Client: Which surface does my 94-residue minibinder cover? Its target is a probable Fe(2+)-trafficking protein from unclassified Gammaproteobacteria.

Target sequence: MTDKIFCKLLQEELPRLDAPPFPGAKGEEIFRHYSAKAWQQWQDLQTMLINEKHLNMMDKAHRRYLTEQRTQFFAGADVDQAEGYTAPEL

Starting binder: SRRRFERMGRLISEIARILRRPSKRDADFRVFYKQILNIKSYHEEIGKGRPTRAQIDELGDGALFFVYQLQGSLKVQKIPNLRRALRELEKAAR

A model of the two together, with the target as the first chain:
């Protein structure tokens, strides 16, 4: 029982997420077009950004910043980097 | 709304208690612990007076963002009482 999709970020067939990572159109988009591996890479980057930049989930501007970084990450654009974290190599 | 506010508060405190020990041994859980403490502080701050609907909604927005951050973590998925508390907080925060 292999549930794989073509991951738009990593450009290969990879295991899919079990469900959308959050509700709404953006969560559905990620679920349909990106692998569990791509989502995990975003999760690792998000955690490092929160730690290195001292982000606070109660701060609306900080939540907006993270949402913007997520959009850039899945688009394959350059994203801000946390110290000691290296973006995935080709 | 008052019922929602109080339920979120209980769940936030429970999650903070669960995260306390892992945060001393794991950098990811330290980040999560700091975040739940920020949320707890906001809940306590607005709870000193009579929280407005806008404040309760803001608490819910922050809590939901936090919940979805943690639910994507494989380490969190391995802790059943934490998974349950996060699911309950999601329901209350919506």
């Amino acid at each position: 029982m292999t549930d794989k999709i073509f991951c738009k970020l990593l450009q290969e067939e990879l295991p899919r997420l079990d469900a959308p990572p959050f509700p709404g159109a953006k969560g559905e988009e990620i679920f349909r077009h990106y692998s569990a591996k791509a989502w995990q890479q975003w999760q690792d980057l998000q955690t490092m950004l929160i730690n290195e930049k001292h982000l606070n989930m109660m701060d609306k501007a900080h939540r907006r910043y993270l949402t913007e970084q997520r959009t850039q990450f899945f688009a394959g654009a350059d994203v801000d980097q946390a110290e000691g974290y290296t973006a995935p190599e080709l | 709304s008052r019922r929602r506010f109080e339920r979120m508060g209980r769940l936030i405190s429970e999650i903070a208690r669960i995260l306390r020990r892992p945060s001393k041994r794991d950098a990811d859980f330290r980040v999560f612990y700091k975040q739940i403490l920020n949320i707890k502080s906001y809940h306590e701050e607005i709870g000193k007076g009579r929280p407005t609907r806008a404040q309760i909604d803001e608490l819910g927005d922050g809590a939901l963002f936090f919940v979805y951050q943690l639910q994507g973590s494989l380490k969190v998925q391995k802790i059943p009482n934490l998974r349950r508390a996060l699911r309950e907080l999601e329901k209350a925060a919506r």

Consultant: It covers a helical surface and neighbouring loops. Binder helix 2 lies against target T47, I50, N51 and the loop from L55 to M58, while helix 3 reaches target F22, P23, M57, R63 and L66. All structures and outcomes here are computed rather than measured, so real binding may differ.

Client: The first round makes Q69→E and G72→S in helix 3. Binder Q69 grazes target Q43, Q46, I50 and M57, and binder G72 grazes target W39, Q40 and Q43. Could the pair weaken the interaction?

Consultant: Unlikely; predicted binding stays similar, so the starting design stands. Binder E69 hydrogen-bonds to target Q46, makes a backbone hydrogen bond with Q43 and rests against M57. Binder S72 meets target P21 and hydrogen-bonds to W39 and Q43. These bonds may only repay the cost of stripping water from polar groups.

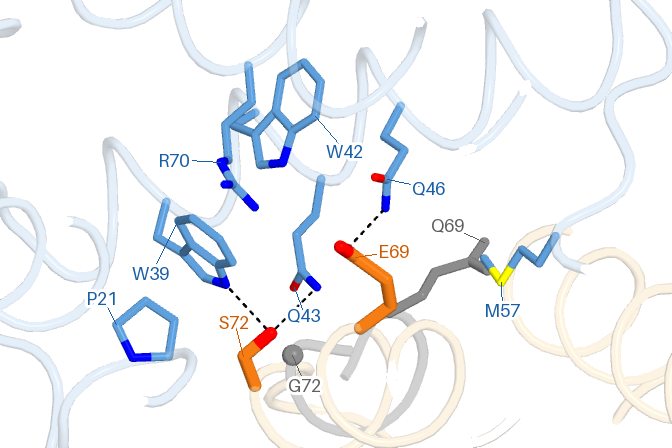
Q69→E and G72→S near target P21, W39, Q43, Q46 and M57, with old side chains gray, new ones orange and target residues blue. These views use one predicted model apiece and draw its polar contacts as dashes; the text follows the consensus of the predictions, so the two can differ.

Client: Binder N38 in helix 2 rests on target N56, and binder L74 in helix 4 brushes target Q40. Is binding impaired by N38→Y with L74→K?

Consultant: Not at all; it's predicted to be enhanced, and this becomes the best design so far. Binder Y38 still rests on target N56, and binder K74 only brushes target Q40. The contacts don't explain the gain, and neither substitution can take the credit alone.

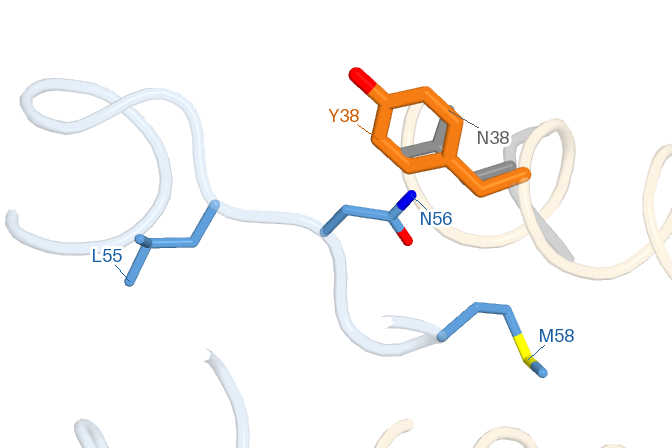
N38→Y beside target L55, N56 and M58.

Client: In helix 3, binder F65 sits against target M57, R63 and L66, while binder F66 has no lasting contact. How does the variant with F65→H and F66→K compare with the best design so far?

Consultant: It is expected to bind far more weakly, and is dropped. It has no reliable placement on the target, so new contacts can't be described. Polar replacements plausibly spoil a hydrophobic contact or the binder's own packing, though either substitution could be responsible.

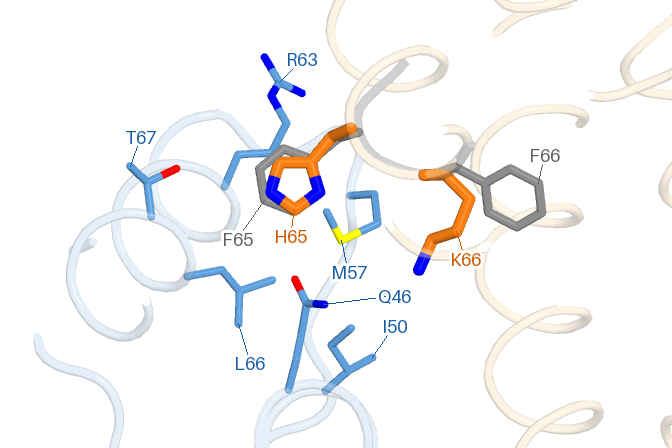
F65→H and F66→K with target I50, M57, R63 and L66.

Client: Binder K91 in helix 5 makes no consistent contact with the target. Does K91→R do anything to binding at all?

Consultant: Not really; it's predicted to be neutral and isn't kept. Arginine finds no steady partner either, as seems reasonable for an exchange of positive residues outside the interface.

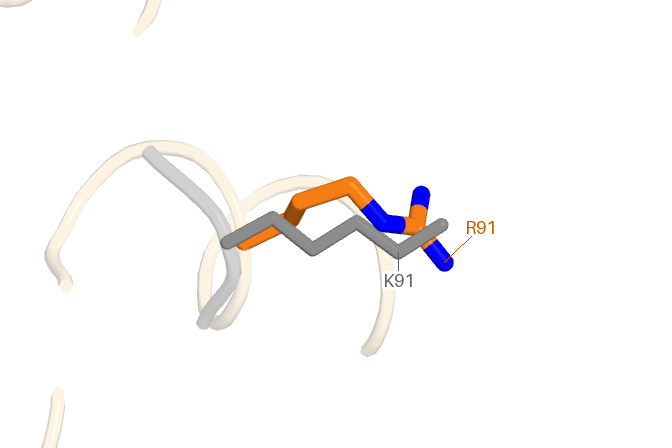
K91→R, with no target residue close enough to be drawn.

Client: Binder Q69 lightly touches target Q43, Q46, T47, I50 and M57. Could Q69→Y weaken the interaction?

Consultant: Unlikely; it is predicted to strengthen it, and Y69 joins Y38 and K74 in the best design so far. The tyrosine lies against target Q46, I50 and M57, hydrogen-bonds to T47 and makes a backbone hydrogen bond with Q43. Its ring probably fills a partly hydrophobic space that glutamine occupies loosely. Nearby, binder F66 gains contact with target M57, while binder V31 loses target T47 and binder Q35 loses target I50.

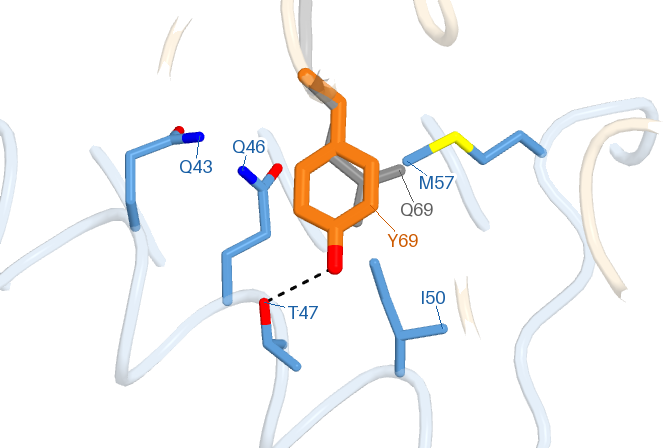
Q69→Y among target Q43, Q46, T47, I50 and M57.

Client: Binder Q35 in helix 2 hydrogen-bonds to the backbone of target L55 and M57, and leans on M57. Is binding impaired by Q35→E?

Consultant: No, modelled binding is preserved, and Q35 stays. Glutamate keeps both interactions with target M57, loses the L55 bond and gains contact with I50. Unlike glutamine, it has no side-chain hydrogen to donate, but the added packing may compensate.

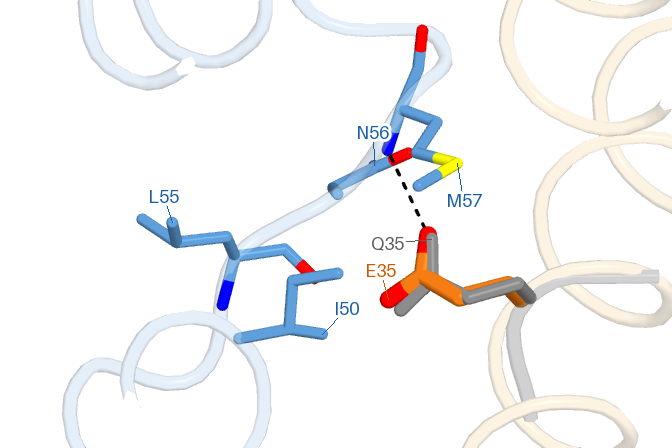
Q35→E beside target I50, L55, N56 and M57.

Client: Binder Y38 contacts target N56, and binder F66 contacts target M57. Describe how a variant with Y38→F and F66→M binds.

Consultant: It is computed to bind much like the best design so far, which stands. Binder F38 keeps the contact with target N56, while binder M66 only skims target M57. This suggests that neither the hydroxyl at 38 nor the ring at 66 is essential.

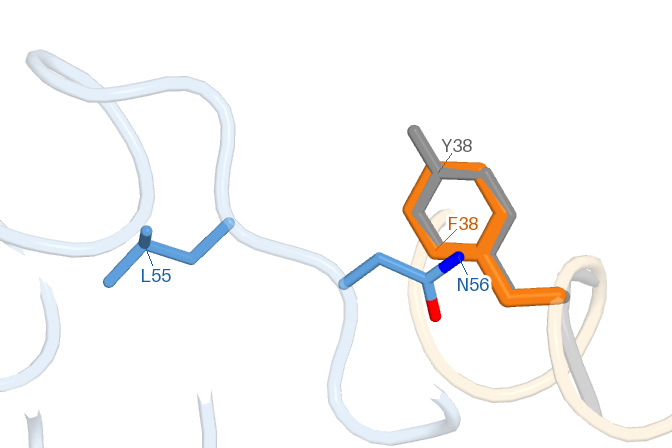
Y38→F beside target L55 and N56.

Client: Binder K74 just reaches target Q40. Does K74→G affect binding at all?

Consultant: Not really; the prediction is neutral, and K74 stays. Glycine has no lasting target contact, so the lysine's glancing touch probably contributes little.

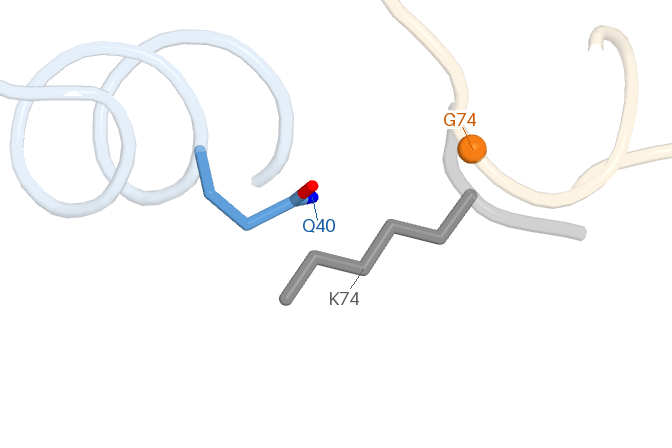
K74→G near target Q40.

Client: This round pairs Y38→F, next to target N56, with E58→D. Binder E58 in helix 3 forms a salt bridge with target R63. Could the pair weaken the interaction?

Consultant: Unlikely; it's predicted to stay similar, and neither is adopted. Binder F38 again meets target N56, but the shorter D58 loses the bridge and only grazes target M58 and R63. The bridge may be worth little, as is common where water competes for the charges.

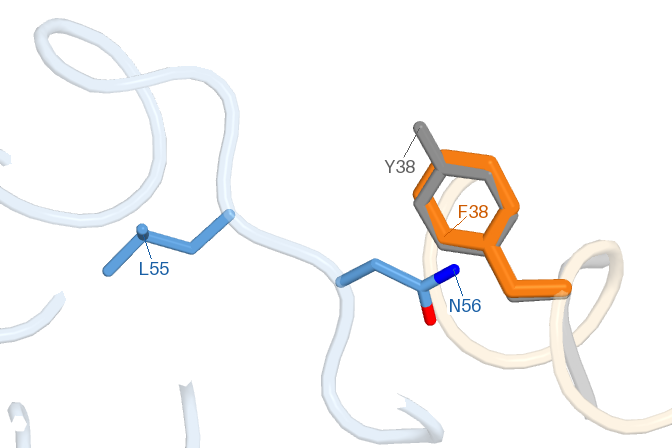
Y38→F with target L55 and N56.

Client: Binder Y38 and F66 still sit on target N56 and M57, respectively. Is binding impaired by Y38→H with F66→L?

Consultant: No, it's expected to be preserved, and the best design so far is unchanged. Each new residue keeps its predecessor's partner, and binder V31 regains target T47. Histidine covers the same spot and leucine offers another hydrophobic surface, which apparently suffices.

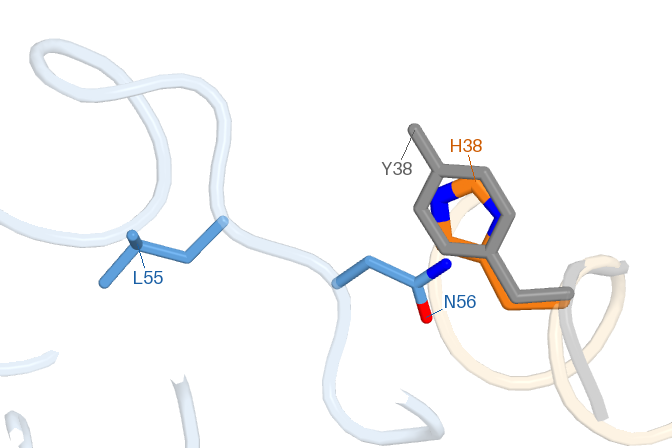
Y38→H beside target L55 and N56.

Client: Binder G62 in helix 3 skims target M57, M58 and R63. Binder Y69 lies against target Q46, I50 and M57, with hydrogen bonds to Q43 and T47. How does G62→E with Y69→N compare with the best design so far?

Consultant: It is predicted to bind far more weakly, and is discarded. Binder E62 presses on target M58. Binder N69 hydrogen-bonds to target Q46 and touches M57, but loses Q43, T47 and I50. Binder I39 also loses target M58, although binder V31 regains target T47. Removing the ring may leave a gap, or glutamate may crowd the target loop where glycine fits; this round can't separate the two.

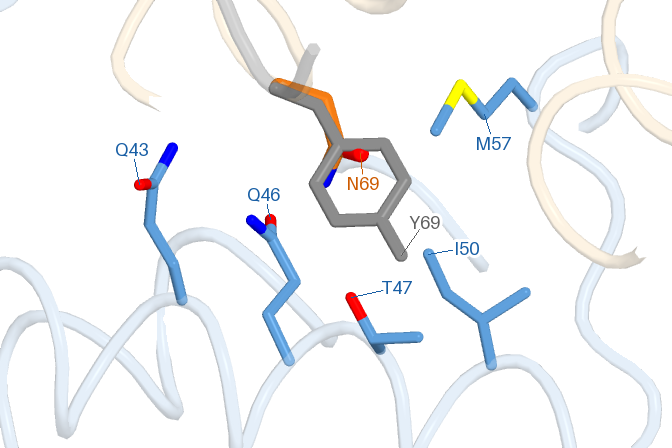
Y69→N among target Q43, Q46, T47, I50 and M57.

Client: Binder E58 pairs its charge with target R63. Does E58→L do anything to binding?

Consultant: Not really; it's computed to be neutral, so E58 remains. Leucine only brushes target M58 and R63. With the charge removed and nothing else substituted, the salt bridge looks dispensable.

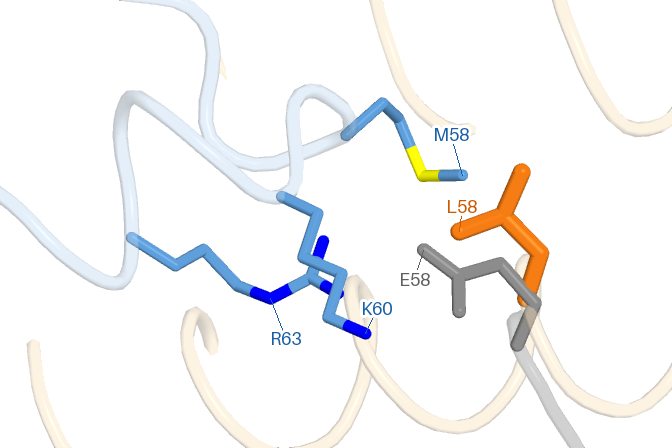
E58→L near target M58, K60 and R63.

Client: Binder Y38 rests on target N56. Could Y38→N, restoring the starting residue, weaken the interaction?

Consultant: Unlikely; modelled binding stays similar, and Y38 is retained. Asparagine both touches target N56 and hydrogen-bonds to it, so a ring seems unnecessary here. Since glycine also serves at binder position 74, the second round's gain might come from removing L74, but no variant isolates that change.

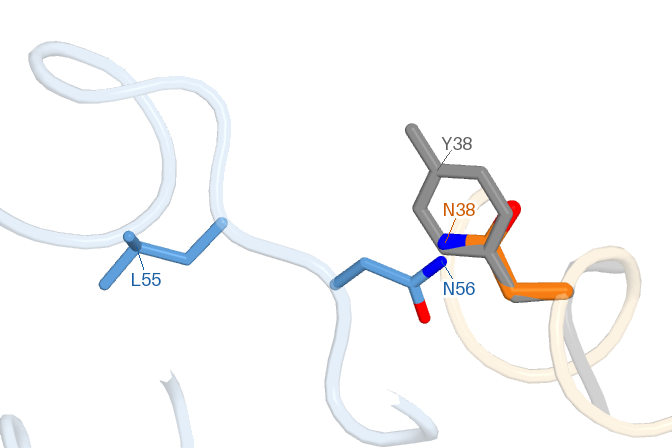
Y38→N beside target L55 and N56.

Client: Binder I39 in helix 2 contacts target M58, while binder Y69 covers target Q46, I50 and M57 and bonds to Q43 and T47. Is binding impaired by I39→M with Y69→F?

Consultant: No, it's predicted to be preserved, and neither is carried forward. Binder M39 keeps target M58. Binder F69 retains the backbone bond with target Q43 and fits against Q46, T47, I50 and M57, without the hydrogen bond to T47. Binder V31 and L59 gain target T47 and M58, respectively. The ring at 69 probably matters more than its hydroxyl, though those extra contacts could mask a loss.

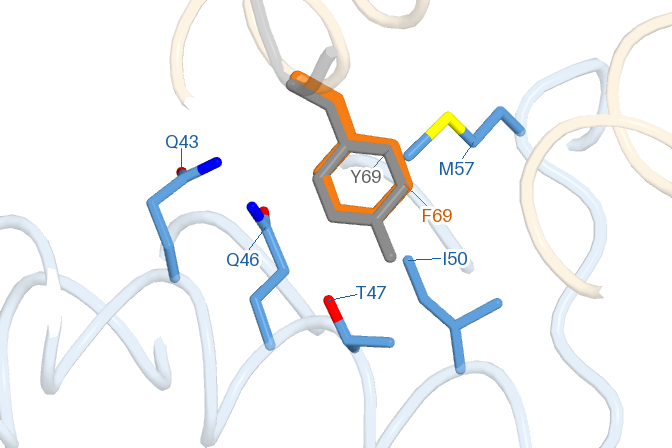
Y69→F among target Q43, Q46, T47, I50 and M57.

Client: Binder K74 makes only glancing contact with target Q40. Describe how the K74→R variant binds.

Consultant: It is expected to bind about as well as the best design so far, which keeps its lysine. Arginine also just skims target Q40, so this position seems too peripheral for the exchange to matter.

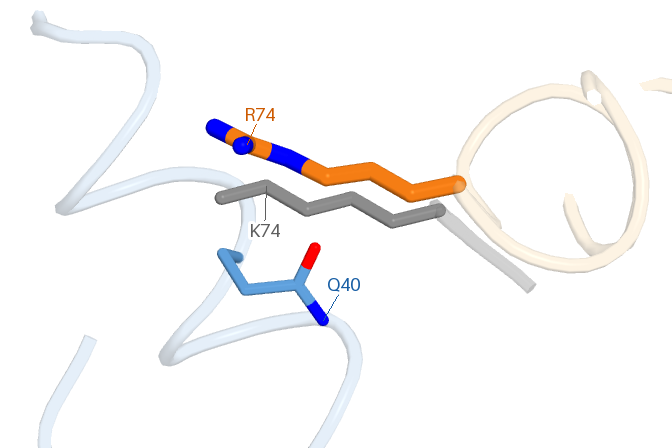
K74→R near target Q40.

Client: Binder Y42 in helix 2 leans on target M58. Does Y42→F change binding at all?

Consultant: Not really; it's modelled as neutral, and Y42 stays. Phenylalanine rests on target M58 too, suggesting that the ring makes the contact without help from the hydroxyl. Aromatic faces generally suit methionine's polarizable sulfur.

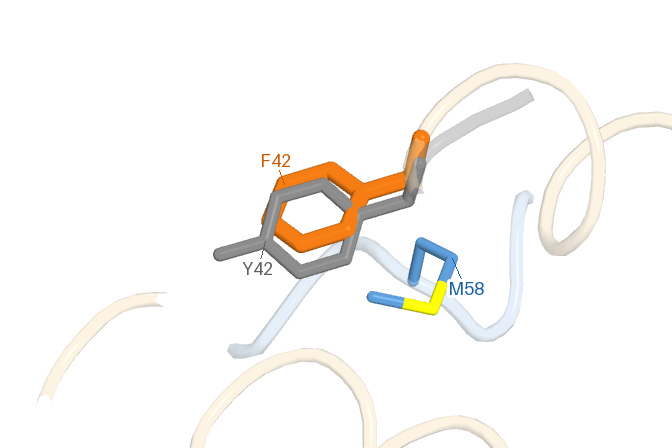
Y42→F beside target M58.

Client: Binder E58 still has its salt bridge to target R63. Could E58→Q weaken the interaction?

Consultant: Unlikely; predicted binding stays similar, and the substitution isn't kept. Glutamine loses the bridge and only grazes target M58. As with aspartate and leucine, giving up that charge pair appears to cost little.

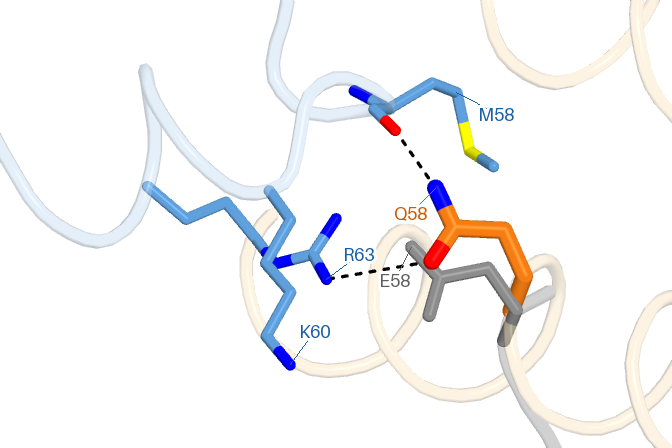
E58→Q near target M58, K60 and R63.

Client: Which design comes out best overall?

Consultant: The one from the fifth round, carrying N38→Y, Q69→Y and L74→K. It is predicted to bind far better than the start, with a confidently modelled interface.

Final binder: SRRRFERMGRLISEIARILRRPSKRDADFRVFYKQILYIKSYHEEIGKGRPTRAQIDELGDGALFFVYYLQGSKKVQKIPNLRRALRELEKAAR

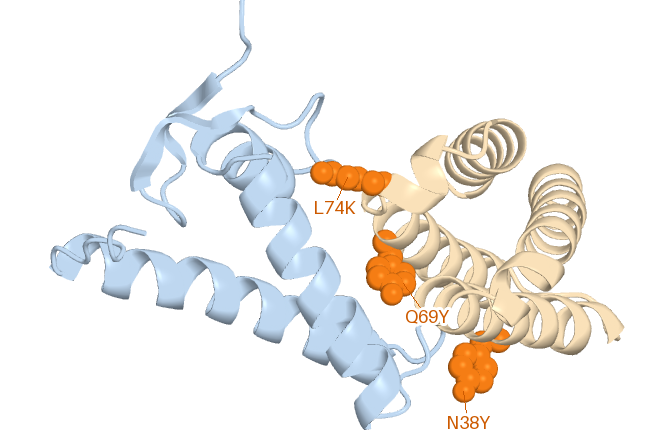
The whole final complex, with the target pale blue, the binder pale orange and the side chains from N38→Y, Q69→Y and L74→K as orange spheres.

Client: So what does this target want from a binder?

Consultant: The predictions favor hydrophobic packing around target I50, M57 and M58. The clearest preference is an aromatic ring at binder position 69, where tyrosine helps on its own and phenylalanine appears to serve too. Binder F65 covers target M57, R63 and L66, and its neighbour at 66 accepts phenylalanine, leucine or methionine.

On binder helix 2, glutamine or glutamate at 35 hydrogen-bonds to the target loop's backbone, while isoleucine or methionine at 39 and an aromatic ring at 42 cover target M58. Binder positions 38 and 58 tolerate varied side chains, and lysine, arginine and glycine fare alike at 74.

The predictions disfavor two combinations, F65→H with F66→K and G62→E with Y69→N. Both remove aromatic bulk and put polar or charged groups on the face of binder helix 3 that meets target M57, so that face is probably best kept largely hydrophobic.